Engineering an antibody Fv against PRTRC system protein C

The target is PRTRC system protein C from Mucilaginibacter, or possibly one domain of it. The binder is an antibody Fv with a heavy chain (HC) and a light chain (LC). All structures and outcomes here come from computation rather than measurement.

Target sequence: MKVNKLQRVFLHKVNGQDIRLTDPNENFTISDVQHFYGGTYPILTNAKITGPEIVNGEAQYRFETTMGTKG

Starting design: VH: QVQLVESGGGLVQPGRSLRLSCAASGFTISDYFMHWVRQVPGKGLEWVSGIVPGSDIAVYADFVKGRFTIARDNAKNSLFLQMNSLRAEDTALYYCAKLDSLGDSLITFYGVWGQGTTVTVSS VL: AIQMTQSPSSLSASVGDRVTITCRTSQTVIINFNWYQQKPGKAPKLLIYDASTLQSGVPSRFSGSGYGTDFTLTISSLQPEDFATYFCQQIIGADYAFGQGTKVEIK

Computed backbone of the complex, before any changes:
Amino acid sequence: MKVNKLQRVFLHKVNGQDIRLTDPNENFTISDVQHFYGGTYPILTNAKITGPEIVNGEAQYRFETTMGTKG
Amino acid sequence: QVQLVESGGGLVQPGRSLRLSCAASGFTISDYFMHWVRQVPGKGLEWVSGIVPGSDIAVYADFVKGRFTIARDNAKNSLFLQMNSLRAEDTALYYCAKLDSLGDSLITFYGVWGQGTTVTVSS
Amino acid sequence: AIQMTQSPSSLSASVGDRVTITCRTSQTVIINFNWYQQKPGKAPKLLIYDASTLQSGVPSRFSGSGYGTDFTLTISSLQPEDFATYFCQQIIGADYAFGQGTKVEIK
Repeated sequence: MKVNKLQRVFLHKVNGQDIRLTDPNENFTISDVQHFYGGTYPILTNAKITGPEIVNGEAQYRFETTMGTKG
Repeated sequence: QVQLVESGGGLVQPGRSLRLSCAASGFTISDYFMHWVRQVPGKGLEWVSGIVPGSDIAVYADFVKGRFTIARDNAKNSLFLQMNSLRAEDTALYYCAKLDSLGDSLITFYGVWGQGTTVTVSS
Repeated sequence: AIQMTQSPSSLSASVGDRVTITCRTSQTVIINFNWYQQKPGKAPKLLIYDASTLQSGVPSRFSGSGYGTDFTLTISSLQPEDFATYFCQQIIGADYAFGQGTKVEIK
């Protein structure tokens, strides 16, 4: 029996549009992916990753930047 | 002043190994996403590998996976590329490059490049 | 992986000419489209980031434009020091793609 993993994709909303960020390595943990994308896009260094949600056969994660949302 | 200086290139036979070095000055190398980018003679630029700031997390282009290892030595403020099982198609000018960002945006680019070091893989 | 195709591969022009280089991407660019200049024997140097913003110190005769999959670098009045190869670049996700380059020769 073969176990198929869903492809991971990491979304981030820019000006109302989702940017689809590919999985840098299928063996990376979510924390590793966060460190990788924080290195590419420093604004994401402190973003949290939510998900996954299964949409269109993909495991969709989302970077959330929450500046100014805590009161 | 910010500078990157590569070394360690040379002529080697297929199947052999070579280690490239990149000495950084004017900034702390571990604070930035450092990359190796190569330029094949008469052709364009190809990304080879990167090492994430503040960690040992590394990523590689498919065409070098399993053969090349990127490393950083923070005490020497230096980046390295260990190249094993070299092939003729690895012949290129190898640059070390610093990935820079602009403020609190998603804008990134290679802001600092070294002069490059030439690797020739030939029988 | 992202495919980026520049046109033309090379061109010759006279000092004072308007030069246009195009770059077509295989995927829609929302962020991170850059142009680099590489003079003979030198490393690439950033000219334009985010499709249209000039890097500090870059002369105003350089401009960039475009959206989606079609991008253009323009040199409004070519100077002798503009003899170089020009590369487009897109950074998205784990893909750090470059165009194949456009060599500009001064007549």

The site combines a largely helical stretch from Asp32 to Leu44, strand residues between His12 and Leu21, and loop residues such as Pro24 and Phe28. Numbering is sequential along each chain; residues marked HC or LC are the binder's, and all others are the target's. Each trial modifies the best design so far, called the template, and is compared with it. Replacements are discarded unless stated otherwise.

Trial 1 makes the replacement HC S101W in CDR-H3, where the serine rests against Pro42. Its effect on binding is evaluated, and the prediction is neutral. The tryptophan also rests on Pro42 and finds no further partner, so its extra surface probably goes unused.

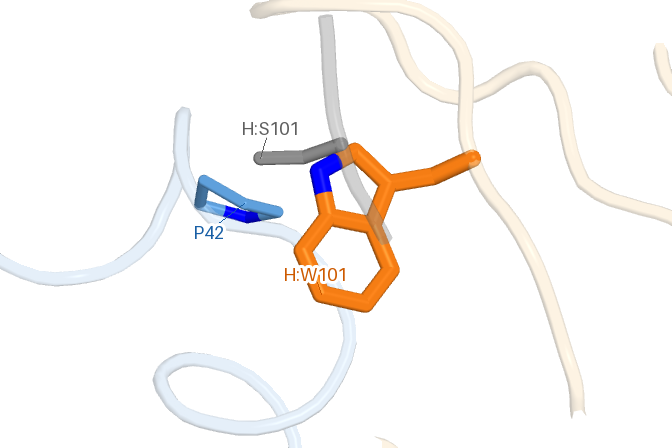
HC S101W beside Pro42, with the old side chain in gray, the new one in orange and target residues in blue. Here and below, any dashes link polar atoms that lie close in one sampled model; some don't hold up in repeat predictions, and the text doesn't count them.

Trial 2 introduces HC L106M at a CDR-H3 leucine that packs against His12, Tyr41, Ile43 and Leu44. Carrying it, the binder is predicted to bind better than the template. Methionine keeps His12 and Tyr41 and trades the other contacts for Thr69. Its flexible, unbranched chain may fit this hydrophobic patch more easily. The variant becomes the template.

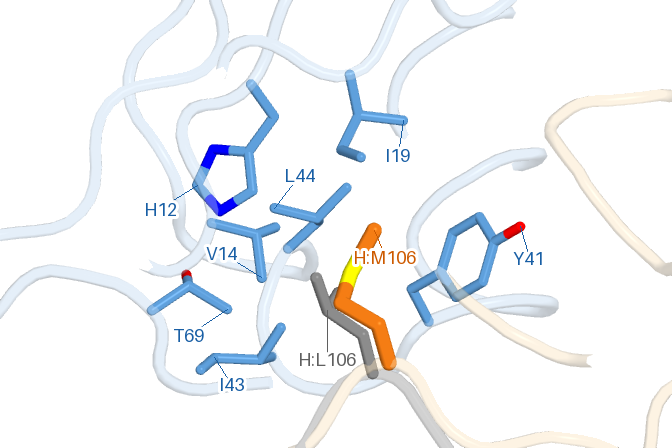
HC L106M among His12, Tyr41, Ile43, Leu44 and Thr69.

Trial 3 combines HC T108H + LC G93Y + LC A94M. HC Thr108 touches Tyr41. In CDR-L3, the backbone of LC Gly93 hydrogen-bonds to Tyr41, while LC Ala94 makes backbone hydrogen bonds to Thr22 and Tyr37 and contacts Pro24 and Phe36. Predicted affinity is severely compromised. No reliable binding arrangement emerges. Enlarging three small residues may crowd the interface, but their effects cannot be separated.

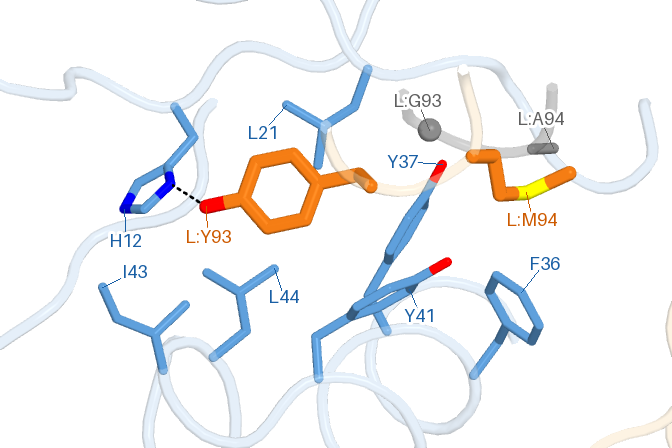
LC G93Y + LC A94M near Leu21, Phe36, Tyr37 and Tyr41.

Trial 4 applies HC F33H + LC I31N + LC G93L. HC Phe33 in CDR-H1 covers Phe36, Gly39 and Thr40; LC Ile31 in CDR-L1 touches Ile19 and Tyr41; and LC Gly93 bonds to Tyr41. The modelled outcome for binding is a steep decline. Again the complex cannot be placed with confidence. Both making hydrophobic contacts polar and filling the space beside the glycine could contribute.

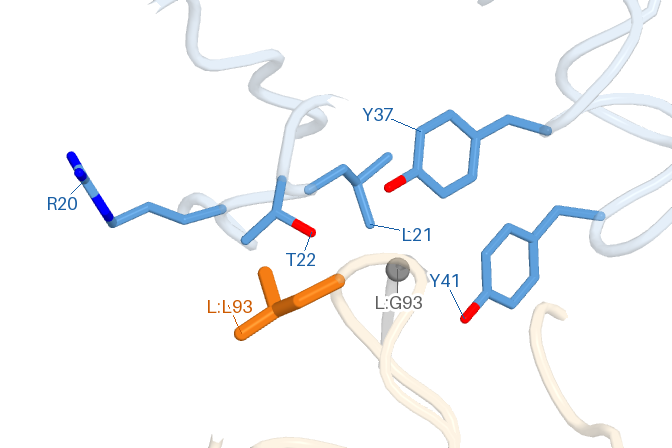
LC G93L near Leu21, Thr22, Tyr37 and Tyr41.

Trial 5 tests HC T108W alone, at the threonine that contacts Tyr41. The prediction for binding is strongly unfavorable. Tryptophan packs against Thr40 and Tyr41 and hydrogen-bonds to the Thr40 backbone, yet HC Leu99 loses Thr40, HC Ser101 loses Pro42 and LC Ile31 loses Tyr41. The large ring appears to make its own contacts by displacing its neighbors.

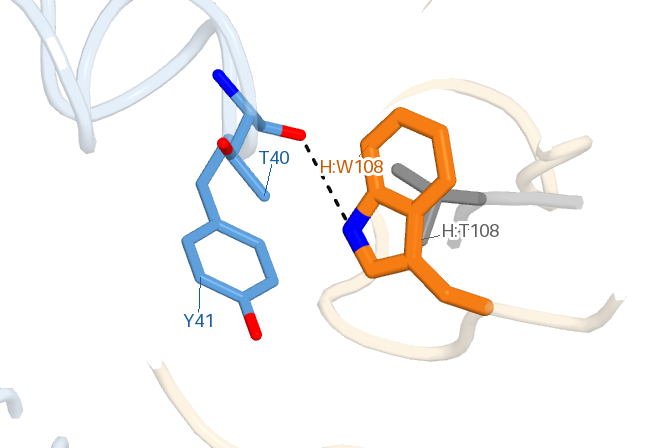
HC T108W with Thr40 and Tyr41.

Trial 6 combines HC I57T + LC I30K + LC Y96G. HC Ile57 in CDR-H2 lies across Phe28, Asp32 and His35, LC Ile30 contacts Ile19, and LC Tyr96 grazes Phe36 and Thr40. The resulting binder is predicted to be greatly impaired. The lysine keeps Ile19 and bonds to the Asp18 backbone, but the threonine retains only Phe28 and the glycine makes no stable contact. Lost packing may outweigh the new hydrogen bonding.

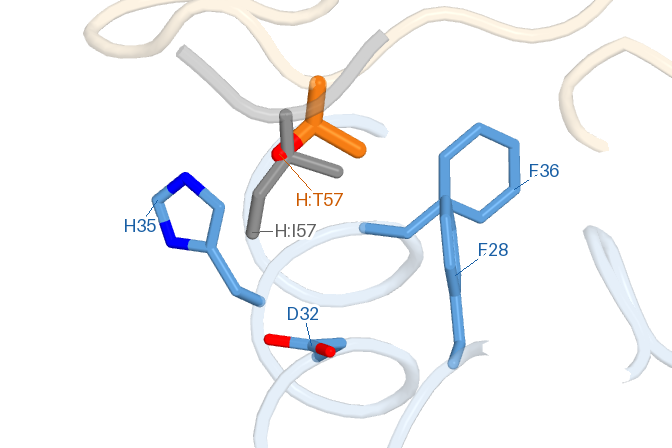
HC I57T beside Phe28, Asp32, His35 and Phe36.

Trial 7 introduces HC A58E + HC M106Y + HC T108Y. HC Ala58 skims Phe28, HC Met106 contacts His12, Tyr41 and Thr69, and HC Thr108 meets Tyr41. Computed affinity is badly compromised. The glutamate remains peripheral, while HC Tyr106 hydrogen-bonds to His12 and HC Tyr108 to the backbone of Thr40 and Tyr41. However, HC Phe33 and HC Pro53 both leave Gly39. Bulk at HC 108 is a plausible cause, given trial 5.

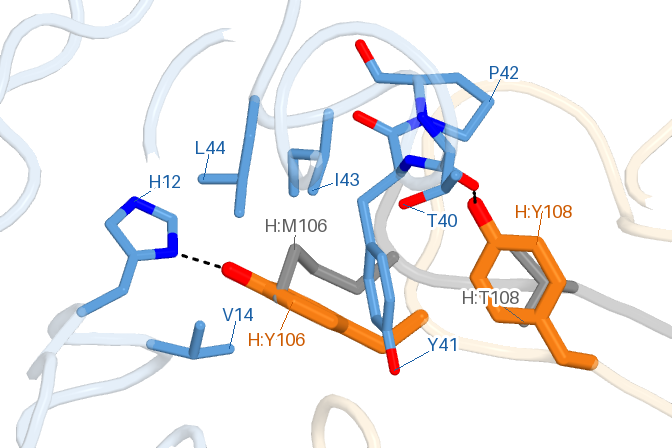
HC M106Y + HC T108Y with His12, Val14, Thr40, Tyr41 and Ile43.

Trial 8 applies HC D104W + LC A94M + LC Y96L. HC Asp104 brushes Ile43, LC Ala94 sits against Pro24 and Phe36 with backbone bonds to Thr22 and Tyr37, and LC Tyr96 grazes Phe36 and Thr40. The expected outcome for binding is a decline. The tryptophan only skims Lys70, the methionine packs without those backbone bonds, and the leucine has no lasting partner. Several HC contacts with Phe28, Asp32 and Gly39 disappear, suggesting a less snug fit.

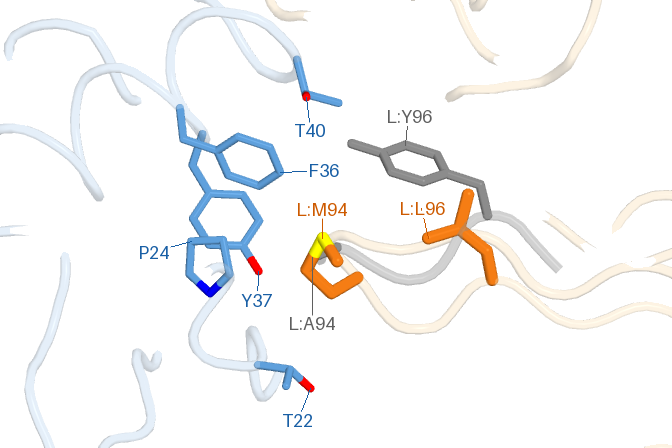
LC A94M + LC Y96L near Thr22, Pro24, Phe36, Tyr37 and Thr40.

Trial 9 tests HC F33Y + HC I57Y + LC Y96T. HC Phe33 covers Phe36, Gly39 and Thr40; HC Ile57 spans Phe28, Asp32 and His35; and LC Tyr96 lightly touches Phe36 and Thr40. The predicted effect on binding is highly unfavorable. HC Tyr57 keeps its partners and adds a hydrogen bond to Asp32, but HC Tyr33 loses Gly39 and the threonine makes no steady contact. These modest changes do not readily explain so large a drop.

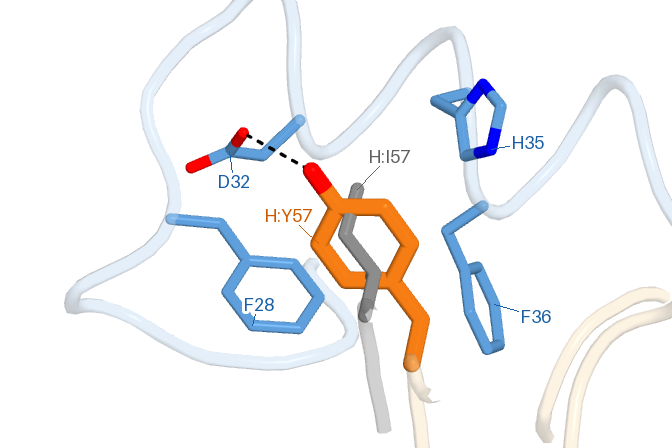
HC I57Y with Phe28, Asp32, His35 and Phe36.

Trial 10 combines HC A58T + LC G93Y + LC Y96V. HC Ala58 skims Phe28, LC Gly93 bonds to Tyr41, and LC Tyr96 grazes Phe36 and Thr40. Relative to the template, modelled binding is impaired. LC Tyr93 keeps the backbone bond and packs against Phe36, Tyr37, Thr40 and Tyr41, while the threonine and valine lack stable contacts. HC Phe33 loses Phe36 and Gly39, so the new ring may be accommodated at its expense.

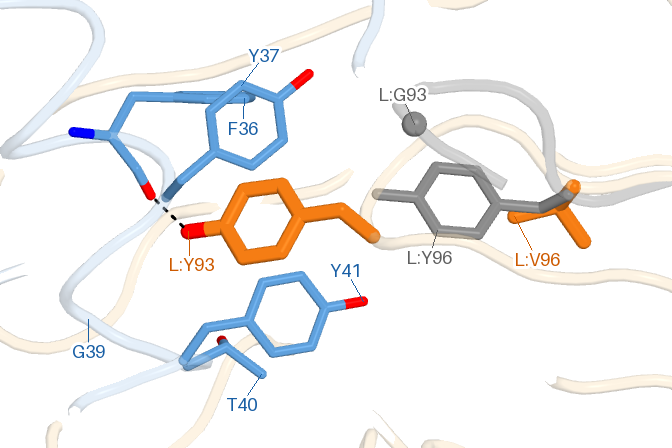
LC G93Y near Phe36, Tyr37, Thr40 and Tyr41, with the old binder superimposed on the new pose.

Trial 11 introduces HC I57L + HC G103P + LC A94V. HC Ile57 spans Phe28, Asp32 and His35, HC Gly103 brushes Pro42, and LC Ala94 contacts Pro24 and Phe36 and bonds to Thr22 and Tyr37. Predicted affinity is improved. Leucine and valine preserve the packing, although the backbone bonds of LC 94 are lost. Elsewhere, HC Pro53 gains a backbone hydrogen bond to His35, HC Ser101 bonds to the Thr40 backbone, and HC Met106 reaches Leu44. The new proline has no steady contact but may stiffen CDR-H3. No single replacement can be credited, and all three enter the template.

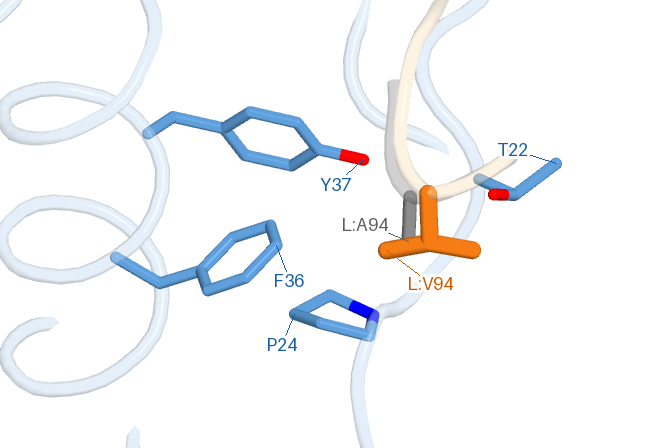
LC A94V with Thr22, Pro24, Phe36 and Tyr37.

Trial 12 makes the replacement HC D104H, where the aspartate lightly touches Ile43 and Lys70. The computed outcome for binding is essentially no change. Histidine only brushes Ile43, and HC Met106 loses Leu44. This position probably lies too near the rim for its charge to matter much.

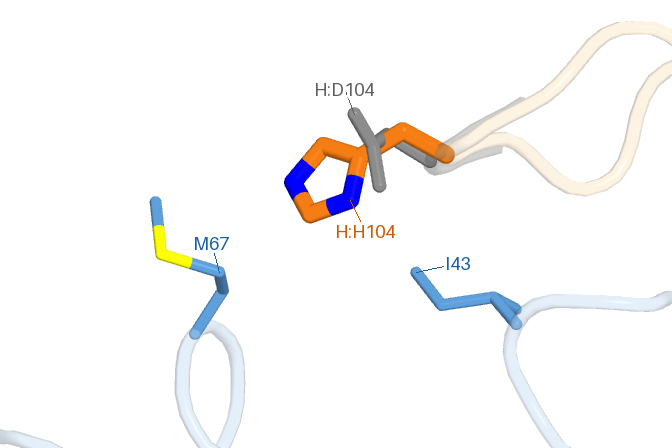
HC D104H near Ile43 and Met67.

Trial 13 applies HC L57V + HC D104E + LC G93L. HC Leu57 spans Phe28, Asp32 and His35, HC Asp104 skims Ile43 and Lys70, and LC Gly93 bonds to Tyr41. The prediction for binding is markedly unfavorable. Valine, like threonine earlier, reaches only Phe28, and glutamate stays marginal. LC Leu93 contacts Thr22 but gives up the Tyr41 bond, and the hydrogen bonds gained in trial 11 vanish. Both the shortened HC 57 and the enlarged LC 93 are plausible causes.

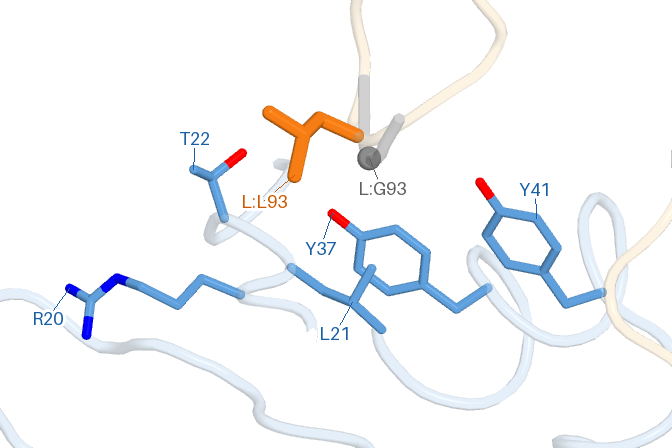
LC G93L beside Arg20, Leu21, Thr22, Tyr37 and Tyr41.

Trial 14 combines HC G54A + HC L57W + LC I92R. HC Gly54 grazes His35, HC Leu57 lies across Phe28, Asp32 and His35, and LC Ile92 packs against Ile19. With these replacements, the binder is expected to bind less well. The alanine changes little, and the tryptophan extends to Phe36 while HC Phe33 loses it. The arginine leaves Ile19 and only skims Arg20 and Tyr41, probably a poor exchange for hydrophobic packing.

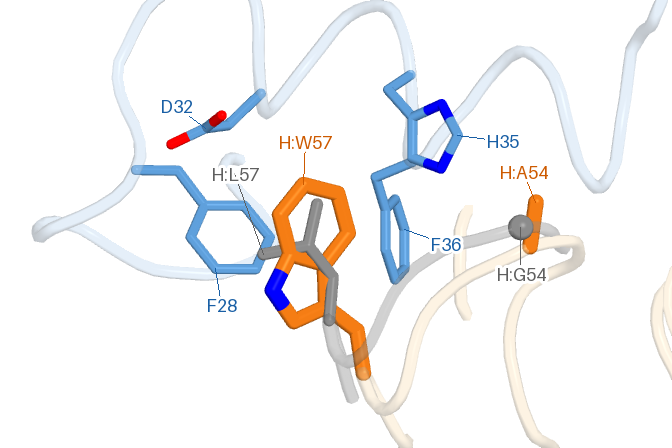
HC G54A + HC L57W with Phe28, Asp32, His35 and Phe36.

Trial 15 tests HC M106H, at the methionine contacting His12, Tyr41, Leu44 and Thr69. Modelled affinity is about unaltered. Histidine hydrogen-bonds to His12 and packs against it, Val14, Tyr41 and Ile43. Meanwhile HC Phe33 and HC Pro53 lose Gly39 and HC Leu99 loses Thr40, so gains and losses seem to cancel.

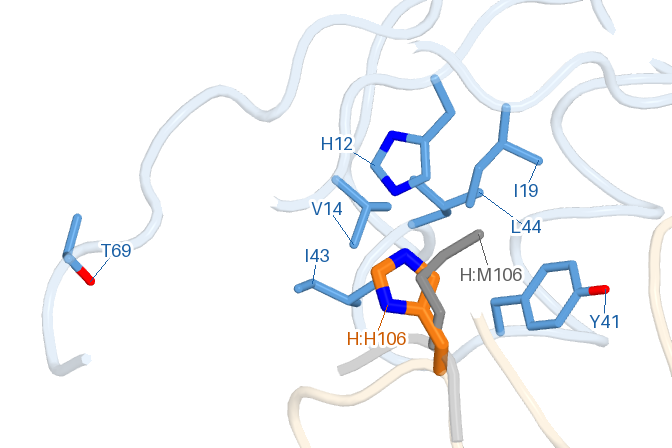
HC M106H among His12, Val14, Tyr41, Ile43, Leu44 and Thr69.

Trial 16 introduces HC V59Y + HC L99T + LC G93I. HC Val59 touches Phe28 and Phe36, HC Leu99 touches Thr40, and LC Gly93 bonds to Tyr41. The predicted outcome for binding is a sharp decline. No dependable complex is obtained, so there are no contacts to interpret. A branched side chain may be hard to fit at LC 93, though the HC replacements could also be responsible.

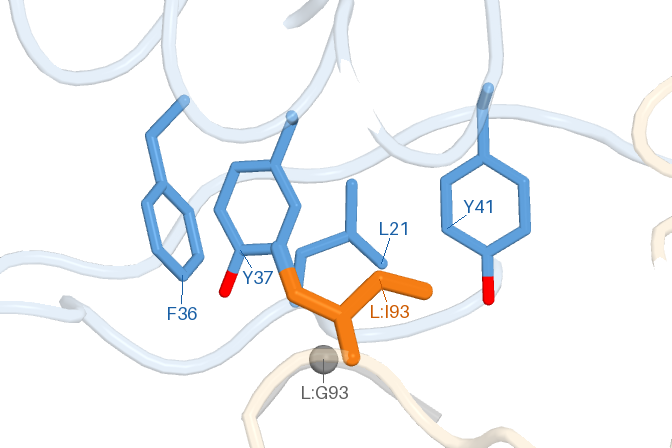
LC G93I near Leu21, Phe36, Tyr37 and Tyr41.

Trial 17 applies HC V52A + HC D104Y + LC I92Y. HC Val52 contacts His35 and Phe36, HC Asp104 brushes Ile43 and Lys70, and LC Ile92 rests on Ile19. The computed effect on binding is favorable. LC Tyr92 keeps Ile19 and adds a hydrogen bond to the Arg20 backbone, while HC Tyr104 remains peripheral. The alanine retains Phe36 and may leave room for HC Leu57, which now reaches it too. HC Thr108 loses its packing. The gain belongs to the set, which is carried into the template.

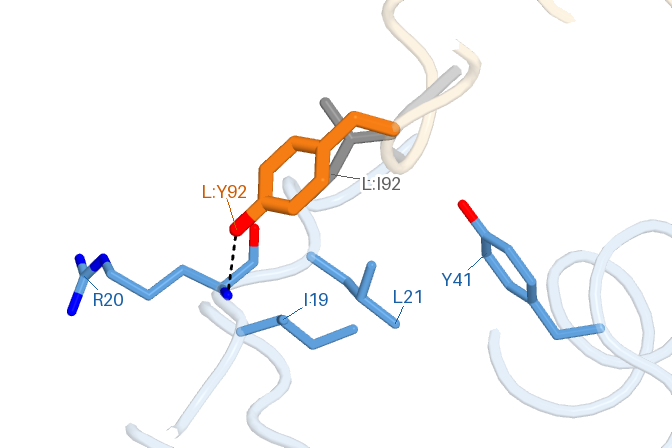
LC I92Y with Ile19, Arg20, Leu21 and Tyr41.

Trial 18 combines HC P53H + LC D50S + LC Y92R. HC Pro53 bonds to His35 and packs against Gly39, LC Asp50 in CDR-L2 grazes Gly71, and LC Tyr92 engages Ile19 and Arg20. Compared with the template, predicted binding is severely impaired. The binder shifts on the target: histidine and serine find no stable partners, and arginine lands on His35. Removing anchors on both the helix and the strand probably permits the shift.

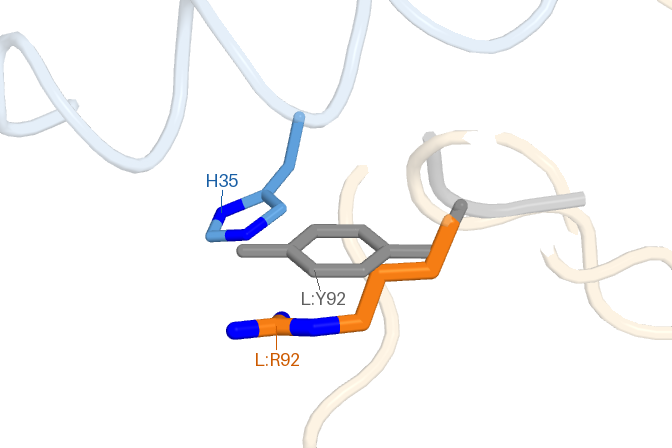
LC Y92R and His35, with the old binder superimposed on the new pose.

The best design overall is that of trial 17, carrying HC V52A + HC I57L + HC G103P + HC D104Y + HC L106M + LC I92Y + LC A94V. Its interface is modelled with confidence, and it is predicted to bind far better than the starting design.

Final design: VH: QVQLVESGGGLVQPGRSLRLSCAASGFTISDYFMHWVRQVPGKGLEWVSGIAPGSDLAVYADFVKGRFTIARDNAKNSLFLQMNSLRAEDTALYYCAKLDSLPYSMITFYGVWGQGTTVTVSS VL: AIQMTQSPSSLSASVGDRVTITCRTSQTVIINFNWYQQKPGKAPKLLIYDASTLQSGVPSRFSGSGYGTDFTLTISSLQPEDFATYFCQQIYGVDYAFGQGTKVEIK

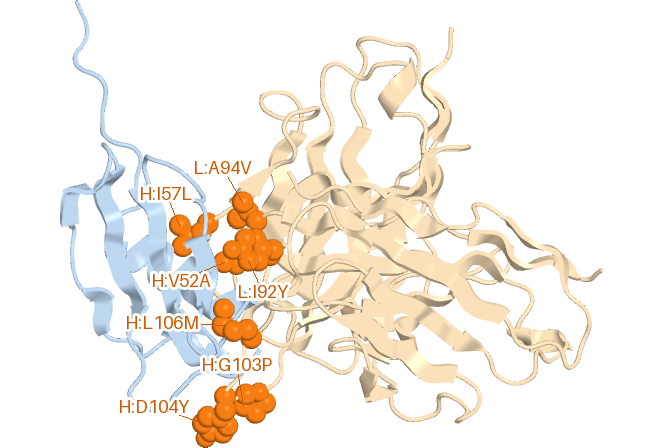
The final complex, with the target in pale blue, the binder in pale orange and side chains that differ from the start as orange spheres.

The predictions favor a close, mostly hydrophobic fit around Phe36 and Tyr41. HC Phe33, HC Ala52, HC Val59 and LC Val94 surround Phe36, while HC Pro53, HC Leu99 and HC Ser101 hold His35, Gly39 and Thr40. HC 57 suits a medium aliphatic residue such as leucine, long enough to span Phe28, Asp32 and His35. HC 106 favors methionine against His12 and Tyr41, with histidine about equal. On the strand, hydrophobic residues at LC 30 and LC 31 cover Ile19 and Val14, and tyrosine at LC 92 combines packing with a hydrogen bond to the target backbone. HC 104 appears tolerant.

The clearest thing to avoid is a bulky ring at HC 108. The predictions also favor keeping glycine at LC 93 and tyrosine at LC 96, and avoiding arginine at LC 92 and short side chains at HC 57, although these were tested only in combinations. Above all, they favor new contacts that leave the existing packing along the helix intact.